Student: The target is an AlpA family transcriptional regulator from Nitrosomonadales: MQSNLLQSVPAHGQQHQVIDYLITRKTVEKLSGLSRATIYRLIKAGKFPRPLSIGSGAVRWRQSDVVAWQQSLSATV

The starting minibinder is: SLLKVLKRRPTEAEARELLVEFVIEALERGETNFFNVIDNFEDWVKENAAGGEYTEDELDNLFFTEENIHMAIEVGDKTWARVKAARQ

A model of the two together, with the target as the first chain:
Amino acid sequence: MQSNLLQSVPAHGQQHQVIDYLITRKTVEKLSGLSRATIYRLIKAGKFPRPLSIGSGAVRWRQSDVVAWQQSLSATV
Amino acid sequence: SLLKVLKRRPTEAEARELLVEFVIEALERGETNFFNVIDNFEDWVKENAAGGEYTEDELDNLFFTEENIHMAIEVGDKTWARVKAARQ
């Protein structure tokens, strides 16, 4: 839910309907508009969420972490 | 290259060397978009693997680990600086 109107309905919290996905690097590229190389350059700089290891060397990102990154971007500069 | 003759999966170190060599050669040839070089390397790996097709997770685990990407970025930055200095 994209608006603050749901804050007035505490018994029916929108949190129960929010699903957090583990997404691949390719999906991160689509959601962020960043290339693979840029993603890792920003990770090294501390400016992009680090992926999670899910075993066997495979990595994924939490969709919510990528969304939080998107929301941290500023249009002012 | 090693990838064309190797019937087994390369080690991460071997994959890193292939990536680094690819980046250096591309920048020396005049490619100016480092991020395209990384994408082109992925295509090259898929087309040149003698040891069978790689899954996306295998590509990420072997060639495109965080360590390998950071090293490729570092090598690319150094190569770019050298190429730029030579051009004046």

Tutor: Every structure and outcome here is a prediction, with no measurement behind it.

Student: Where does the binder mutant F64->W's acidic counterpart, F64->D, land relative to the starting sequence?

Tutor: Below it, by prediction. The mutation puts a small acid in place of an aromatic ring in a binder loop. Neither version can be placed reliably on the target, so contacts cannot explain the drop. The start remains the parent sequence, the best so far, on which the next mutant is built.

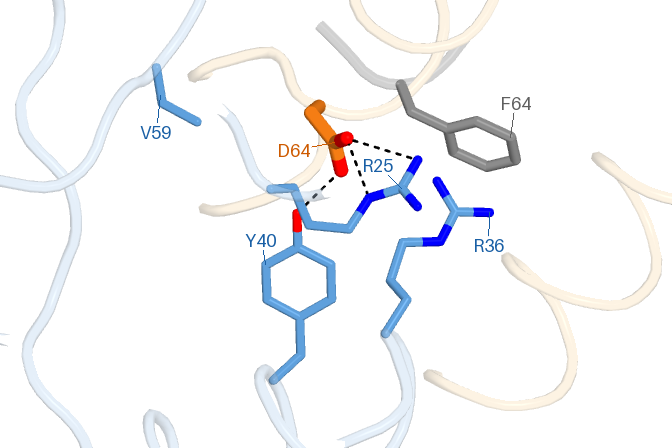
F64->D near target R25, R36, Y40 and V59, with the old binder laid onto the new pose, the old side chain gray, the new one orange and target residues blue. Here and below, any dashes link polar atoms that lie close in one sampled model; the text goes by what most predictions agree on, which may be fewer bonds.

Student: How would F35->D change the binder's engagement with the target?

Tutor: It greatly strengthens predicted engagement, and the binder now has a well-defined placement. In helix 2, binder D35 rests against S35 in a target loop and hydrogen bonds to it. A short polar side chain probably suits that hydroxyl better than a bulky hydrophobic ring. This mutant becomes the parent sequence.

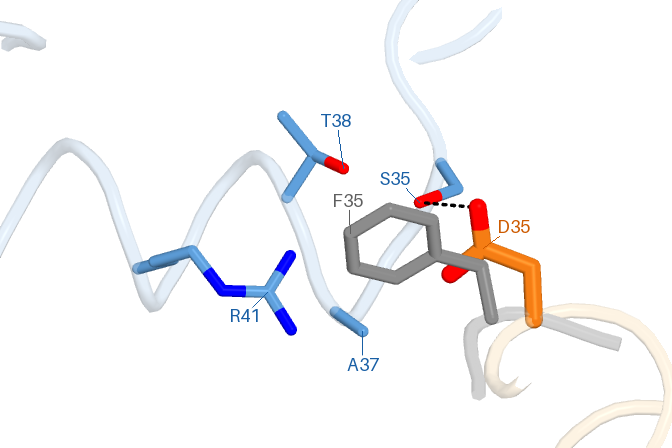
Binder mutation F35->D beside target S35, A37, T38 and R41.

Student: Would E66->D likely compromise the binder's hold?

Tutor: Yes, severely, according to the prediction. E66, in binder helix 4, lies against target Y40 and forms a salt bridge with target R50. With aspartate, the whole binding arrangement becomes uncertain. The charge is the same but the side chain is one carbon shorter, which suggests that reach matters.

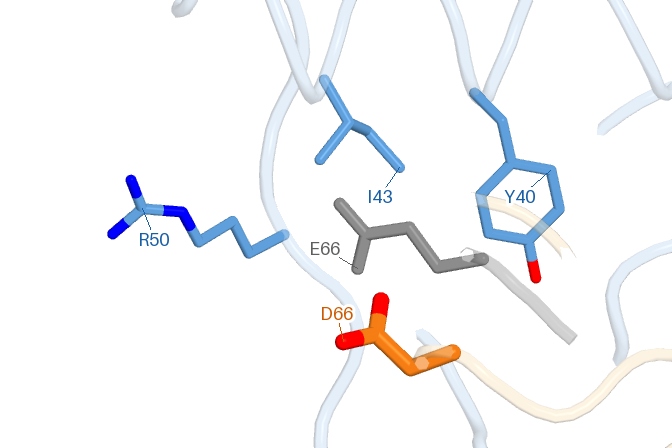
Binder mutation E66->D with target Y40, I43 and R50.

Student: Where does D57->L land relative to the parent sequence?

Tutor: Far below it in the predictions. D57, in binder helix 3, touches A58 and pairs with R60, both strand residues of the target. Leucine cannot form that salt bridge, and the mutant has no reliable docking position. The arginine seems to need an acidic partner.

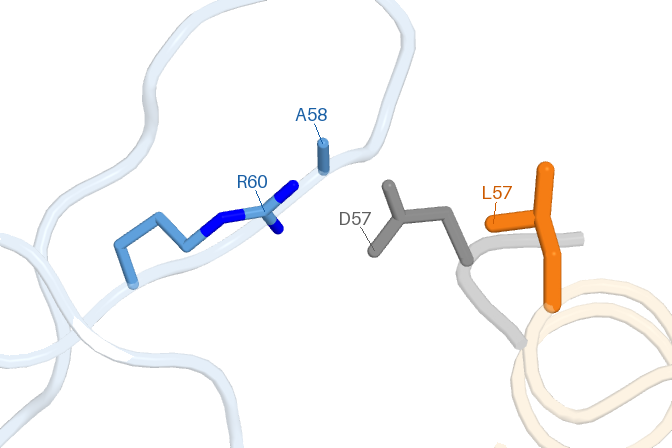
Binder mutation D57->L with target A58 and R60.

Student: What would D35->Q do to engagement?

Tutor: It is predicted to weaken it sharply. Glutamine keeps the packing and hydrogen bond with target S35 and adds a hydrogen bond to the backbone of target A37, so the contacts do not explain the loss. Perhaps a longer, more flexible side chain is harder to accommodate here.

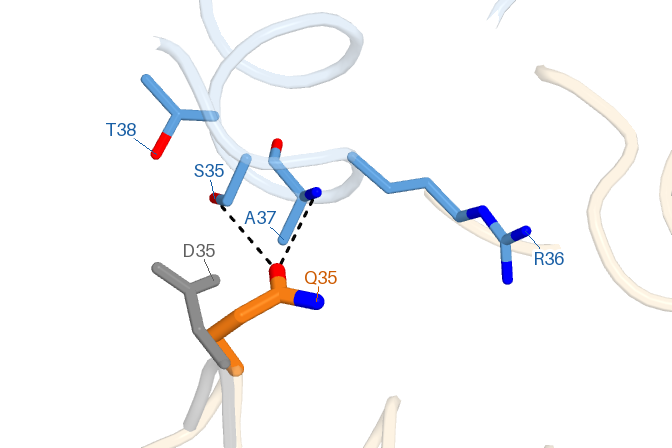
Binder mutation D35->Q near target S35, R36, A37 and T38.

Student: Is H70->E likely to compromise the hold?

Tutor: Yes, the modelled hold loosens. H70, in binder helix 4, sits against Y40 and K44 on a target helix. Glutamate keeps only the K44 contact and, despite its opposite charge, makes no salt bridge there. A ring probably fits against the tyrosine better.

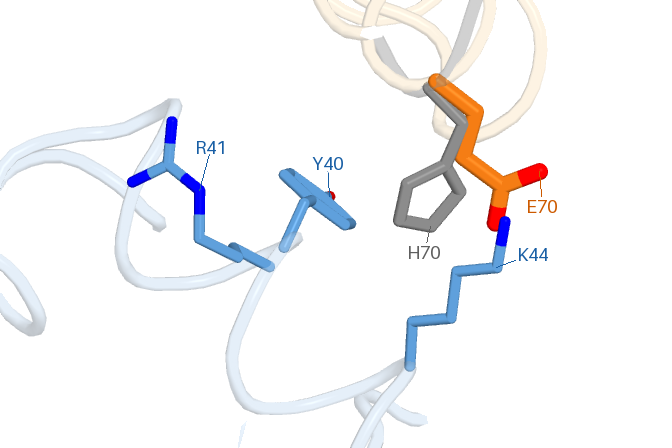
Binder mutation H70->E with target Y40, R41 and K44.

Student: How does K46->W compare with the parent sequence?

Tutor: It is predicted to fall far below it. K46, in binder helix 2, is close to target K26, so removing its positive charge might look helpful. But tryptophan finds no lasting target contact, and binder E56 loses its salt bridge to K26. That indirect loss may outweigh any relief from repulsion.

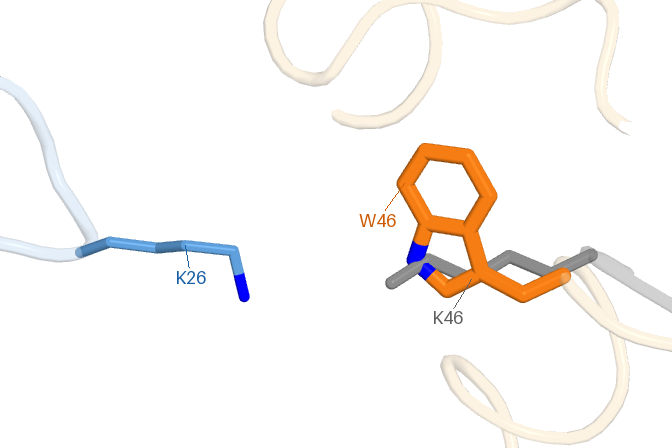
Binder mutation K46->W beside target K26.

Student: How would D60->E change engagement?

Tutor: It weakens computed engagement. From binder helix 3, D60 bridges to both R25 and R36 of the target, while glutamate pairs only with R25. Binder E56 also loses its bridge to R25. Target R36 gains packing from binder I38 and a salt bridge from binder D39, apparently too little to compensate. The shorter acid seems to fit this charged cluster better.

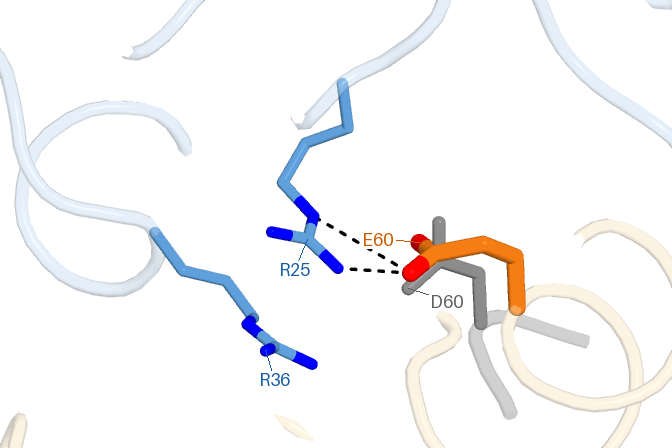
Binder mutation D60->E with target R25 and R36.

Student: Would E56->W likely loosen the binder's grip?

Tutor: Yes, the expected loss is large. E56, in binder helix 3, forms salt bridges with target R25 and K26. Tryptophan preserves only the packing against K26, and binder D60 lets go of target R36. Binder I38 and D39 pick up R36 and binder E42 pairs with K26, but these evidently cannot replace an acid serving both basic neighbours.

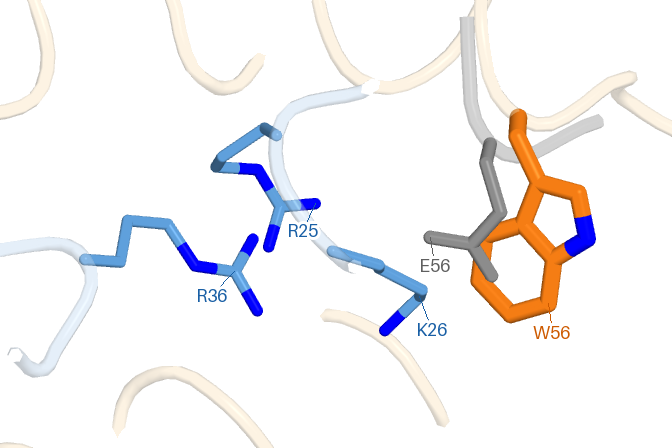
Binder mutation E56->W near target R25, K26 and R36.

Student: Where does the F34->R mutant land?

Tutor: Below the parent sequence, as modelled. F34, in binder helix 2, covers target A37, whereas arginine brings a positive charge close to target R41. Binder D35 shifts from target S35 to A37 and R41, binder I38 meets A37, and binder D57 leaves target A58. Repulsion and the accompanying rearrangement are plausible causes.

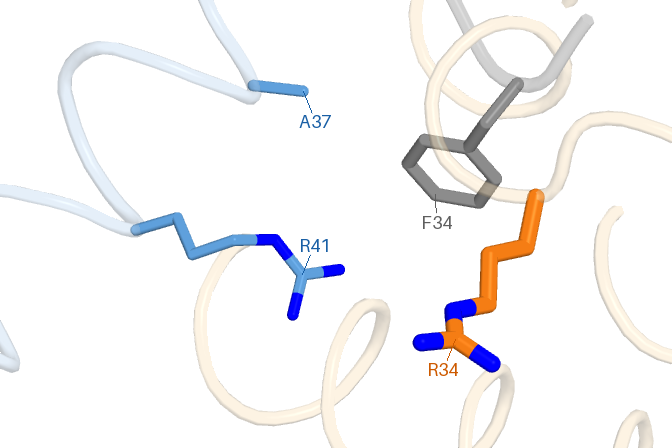
Binder mutation F34->R with target A37 and R41.

Student: How would D57->E affect engagement?

Tutor: Predicted engagement becomes much weaker. Glutamate retains the salt bridge with target R60 but gives up the contact with target A58, and binder E56 loses its bridge to target K26. Together with the leucine mutant, this suggests that position 57 needs aspartate's compact shape as well as its charge.

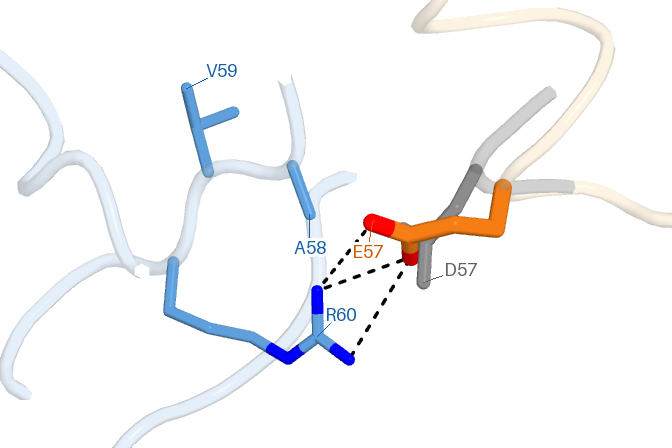
Binder mutation D57->E with target A58, V59 and R60.

Student: Would N61->R likely compromise the hold?

Tutor: Unlikely; the predicted hold stays about the same. At this position in binder helix 3, either residue hydrogen bonds to the backbone of target S56 and lies against target G57. Target R36 trades binder D60 for binder I38 and D39. Contacts with a loop's backbone may tolerate different polar side chains. With no clear gain, the parent sequence keeps N61.

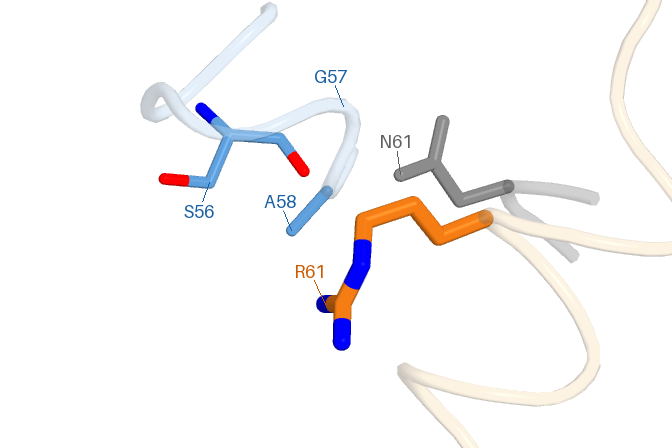
Binder mutation N61->R beside target S56, G57 and A58.

Student: Where does K46->G stand against the parent sequence?

Tutor: Far below it, by prediction. Glycine removes the like charge near target K26 but makes no stable contact itself. Binder E56 loses both salt bridges, instead touching target T24 and the K26 backbone, and binder D60 loses target R36, although binder E42 gains K26. Both replacements of K46 disturb E56, so lysine may help organize these charges. Glycine may also destabilize helix 2.

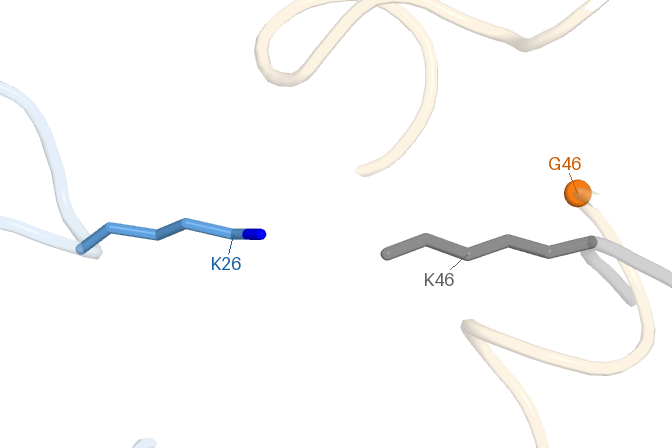
Binder mutation K46->G beside target K26.

Student: How would H70->F change the binder's engagement?

Tutor: It strengthens modelled engagement. Phenylalanine keeps histidine's contacts with target Y40 and K44 and also reaches I43, so a larger, more hydrophobic ring seems to suit this patch. Elsewhere, binder D35 gains a hydrogen bond to target T38, and binder E74 and D77 form salt bridges with target K44 and R41, respectively. The parent sequence now carries F70 along with D35.

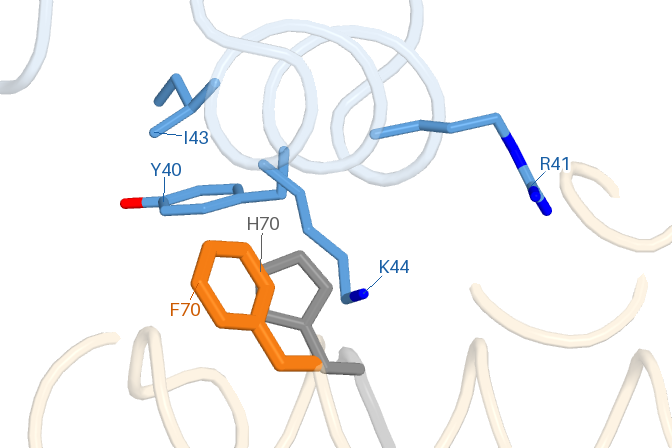
Binder mutation H70->F with target Y40, R41, I43 and K44.

Student: Is F64->W likely to compromise the hold?

Tutor: Yes, a much weaker hold is expected. Either ring in this binder loop leans on target R36. With tryptophan, R36 exchanges binder D60 for I38 and D39, binder D35 loses its packing against target S35, and binder E74 loses its bridge to target K44. The extra bulk may nudge the wider interface out of position.

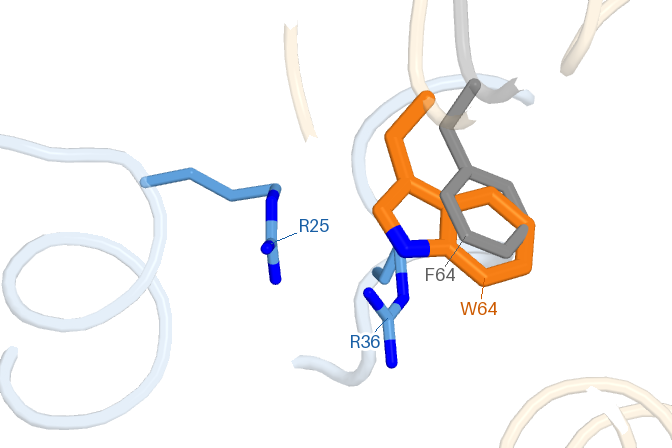
Binder mutation F64->W near target R25 and R36.

Student: Where does D35->S land relative to the parent sequence?

Tutor: Above it in the predictions, so it becomes the new parent sequence. Serine keeps the hydrogen bonds to target S35 and T38 while shedding aspartate's packing against target S35 and A37. No added contact explains the gain. Since phenylalanine and glutamine both fare poorly, the site seems to favor a small hydrogen-bonding group, with no need for charge.

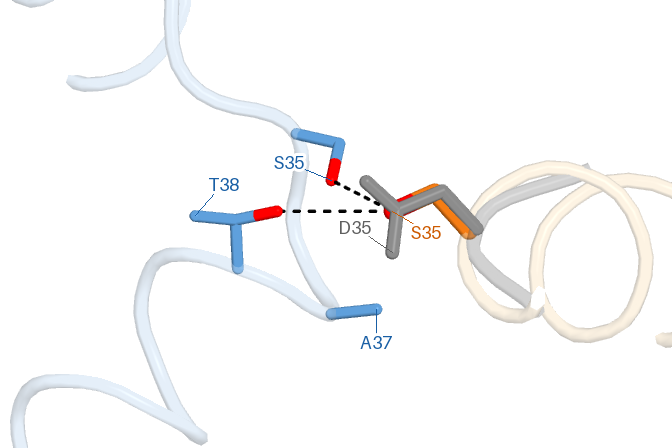
Binder mutation D35->S with target S35, A37 and T38.

Student: What would E42->M do to engagement?

Tutor: It greatly weakens predicted engagement. In this parent sequence, E42 of binder helix 2 forms a salt bridge with target R36. Methionine only rests against that arginine. Binder D60 and I69 also lose their contacts with R36, and binder F70 comes off target Y40. The acid may hold R36 where its other partners can reach it.

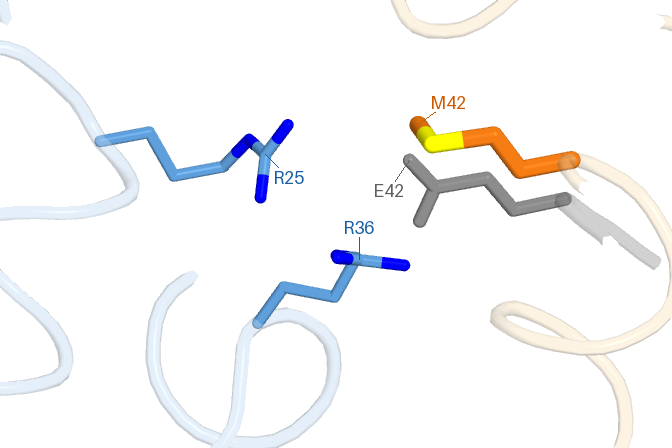
Binder mutation E42->M with target R25 and R36.

Student: Would D60->Y likely compromise the binder's hold?

Tutor: Yes, the computed hold suffers badly. Binder D60 pairs with target R25 and R36, and with tyrosine there is no dependable placement on the target. A large neutral ring is probably a poor substitute for a compact acid shared by two arginines.

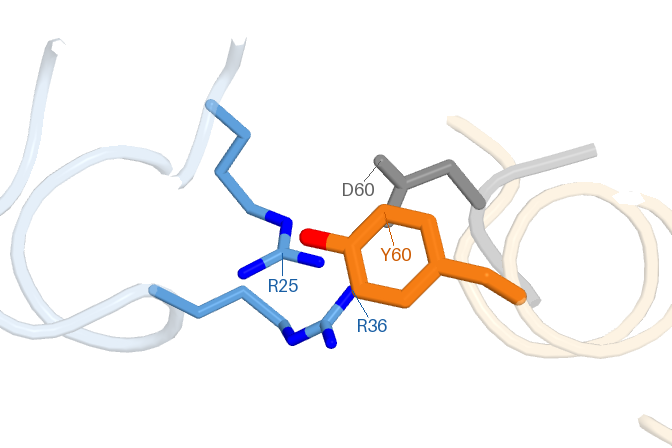
Binder mutation D60->Y near target R25 and R36, with the mutant laid onto the parent sequence's pose.

Student: Which design comes out best overall?

Tutor: The one combining F35->S and H70->F. It ranks far above the start and has a confidently predicted interface: SLLKVLKRRPTEAEARELLVEFVIEALERGETNFSNVIDNFEDWVKENAAGGEYTEDELDNLFFTEENIFMAIEVGDKTWARVKAARQ

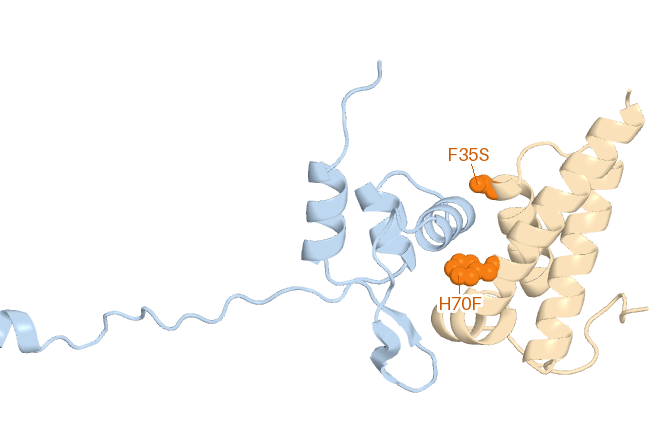
The whole final complex, with the target pale blue, the binder pale orange and the side chains that differ from the start as orange spheres.

Student: So what does this target want from a binder?

Tutor: The predictions favor acids of particular lengths facing its basic surface. Binder E42 pairs with target R36, E56 with R25 and K26, D57 with R60, D60 with R25 and R36, and E66 with R50. Binder E74 and D77 add bridges to target K44 and R41, though no mutant tests them directly.

They also favor well-fitted hydrophobic packing: binder F70 against target Y40, I43 and K44, F34 against A37, and F64 against R36, supported by binder I38, I69 and I73. Binder position 35 does best with a small hydrogen-bonding residue, and position 61 accepts asparagine or arginine against the target's loop.

The predictions argue against swapping aspartate and glutamate at binder positions 57, 60 and 66, replacing bridging acids with hydrophobic or aromatic residues, adding bulk at 35 or 64, or putting arginine at 34 or glutamate at 70. They also favor keeping binder K46, despite the like charge it faces.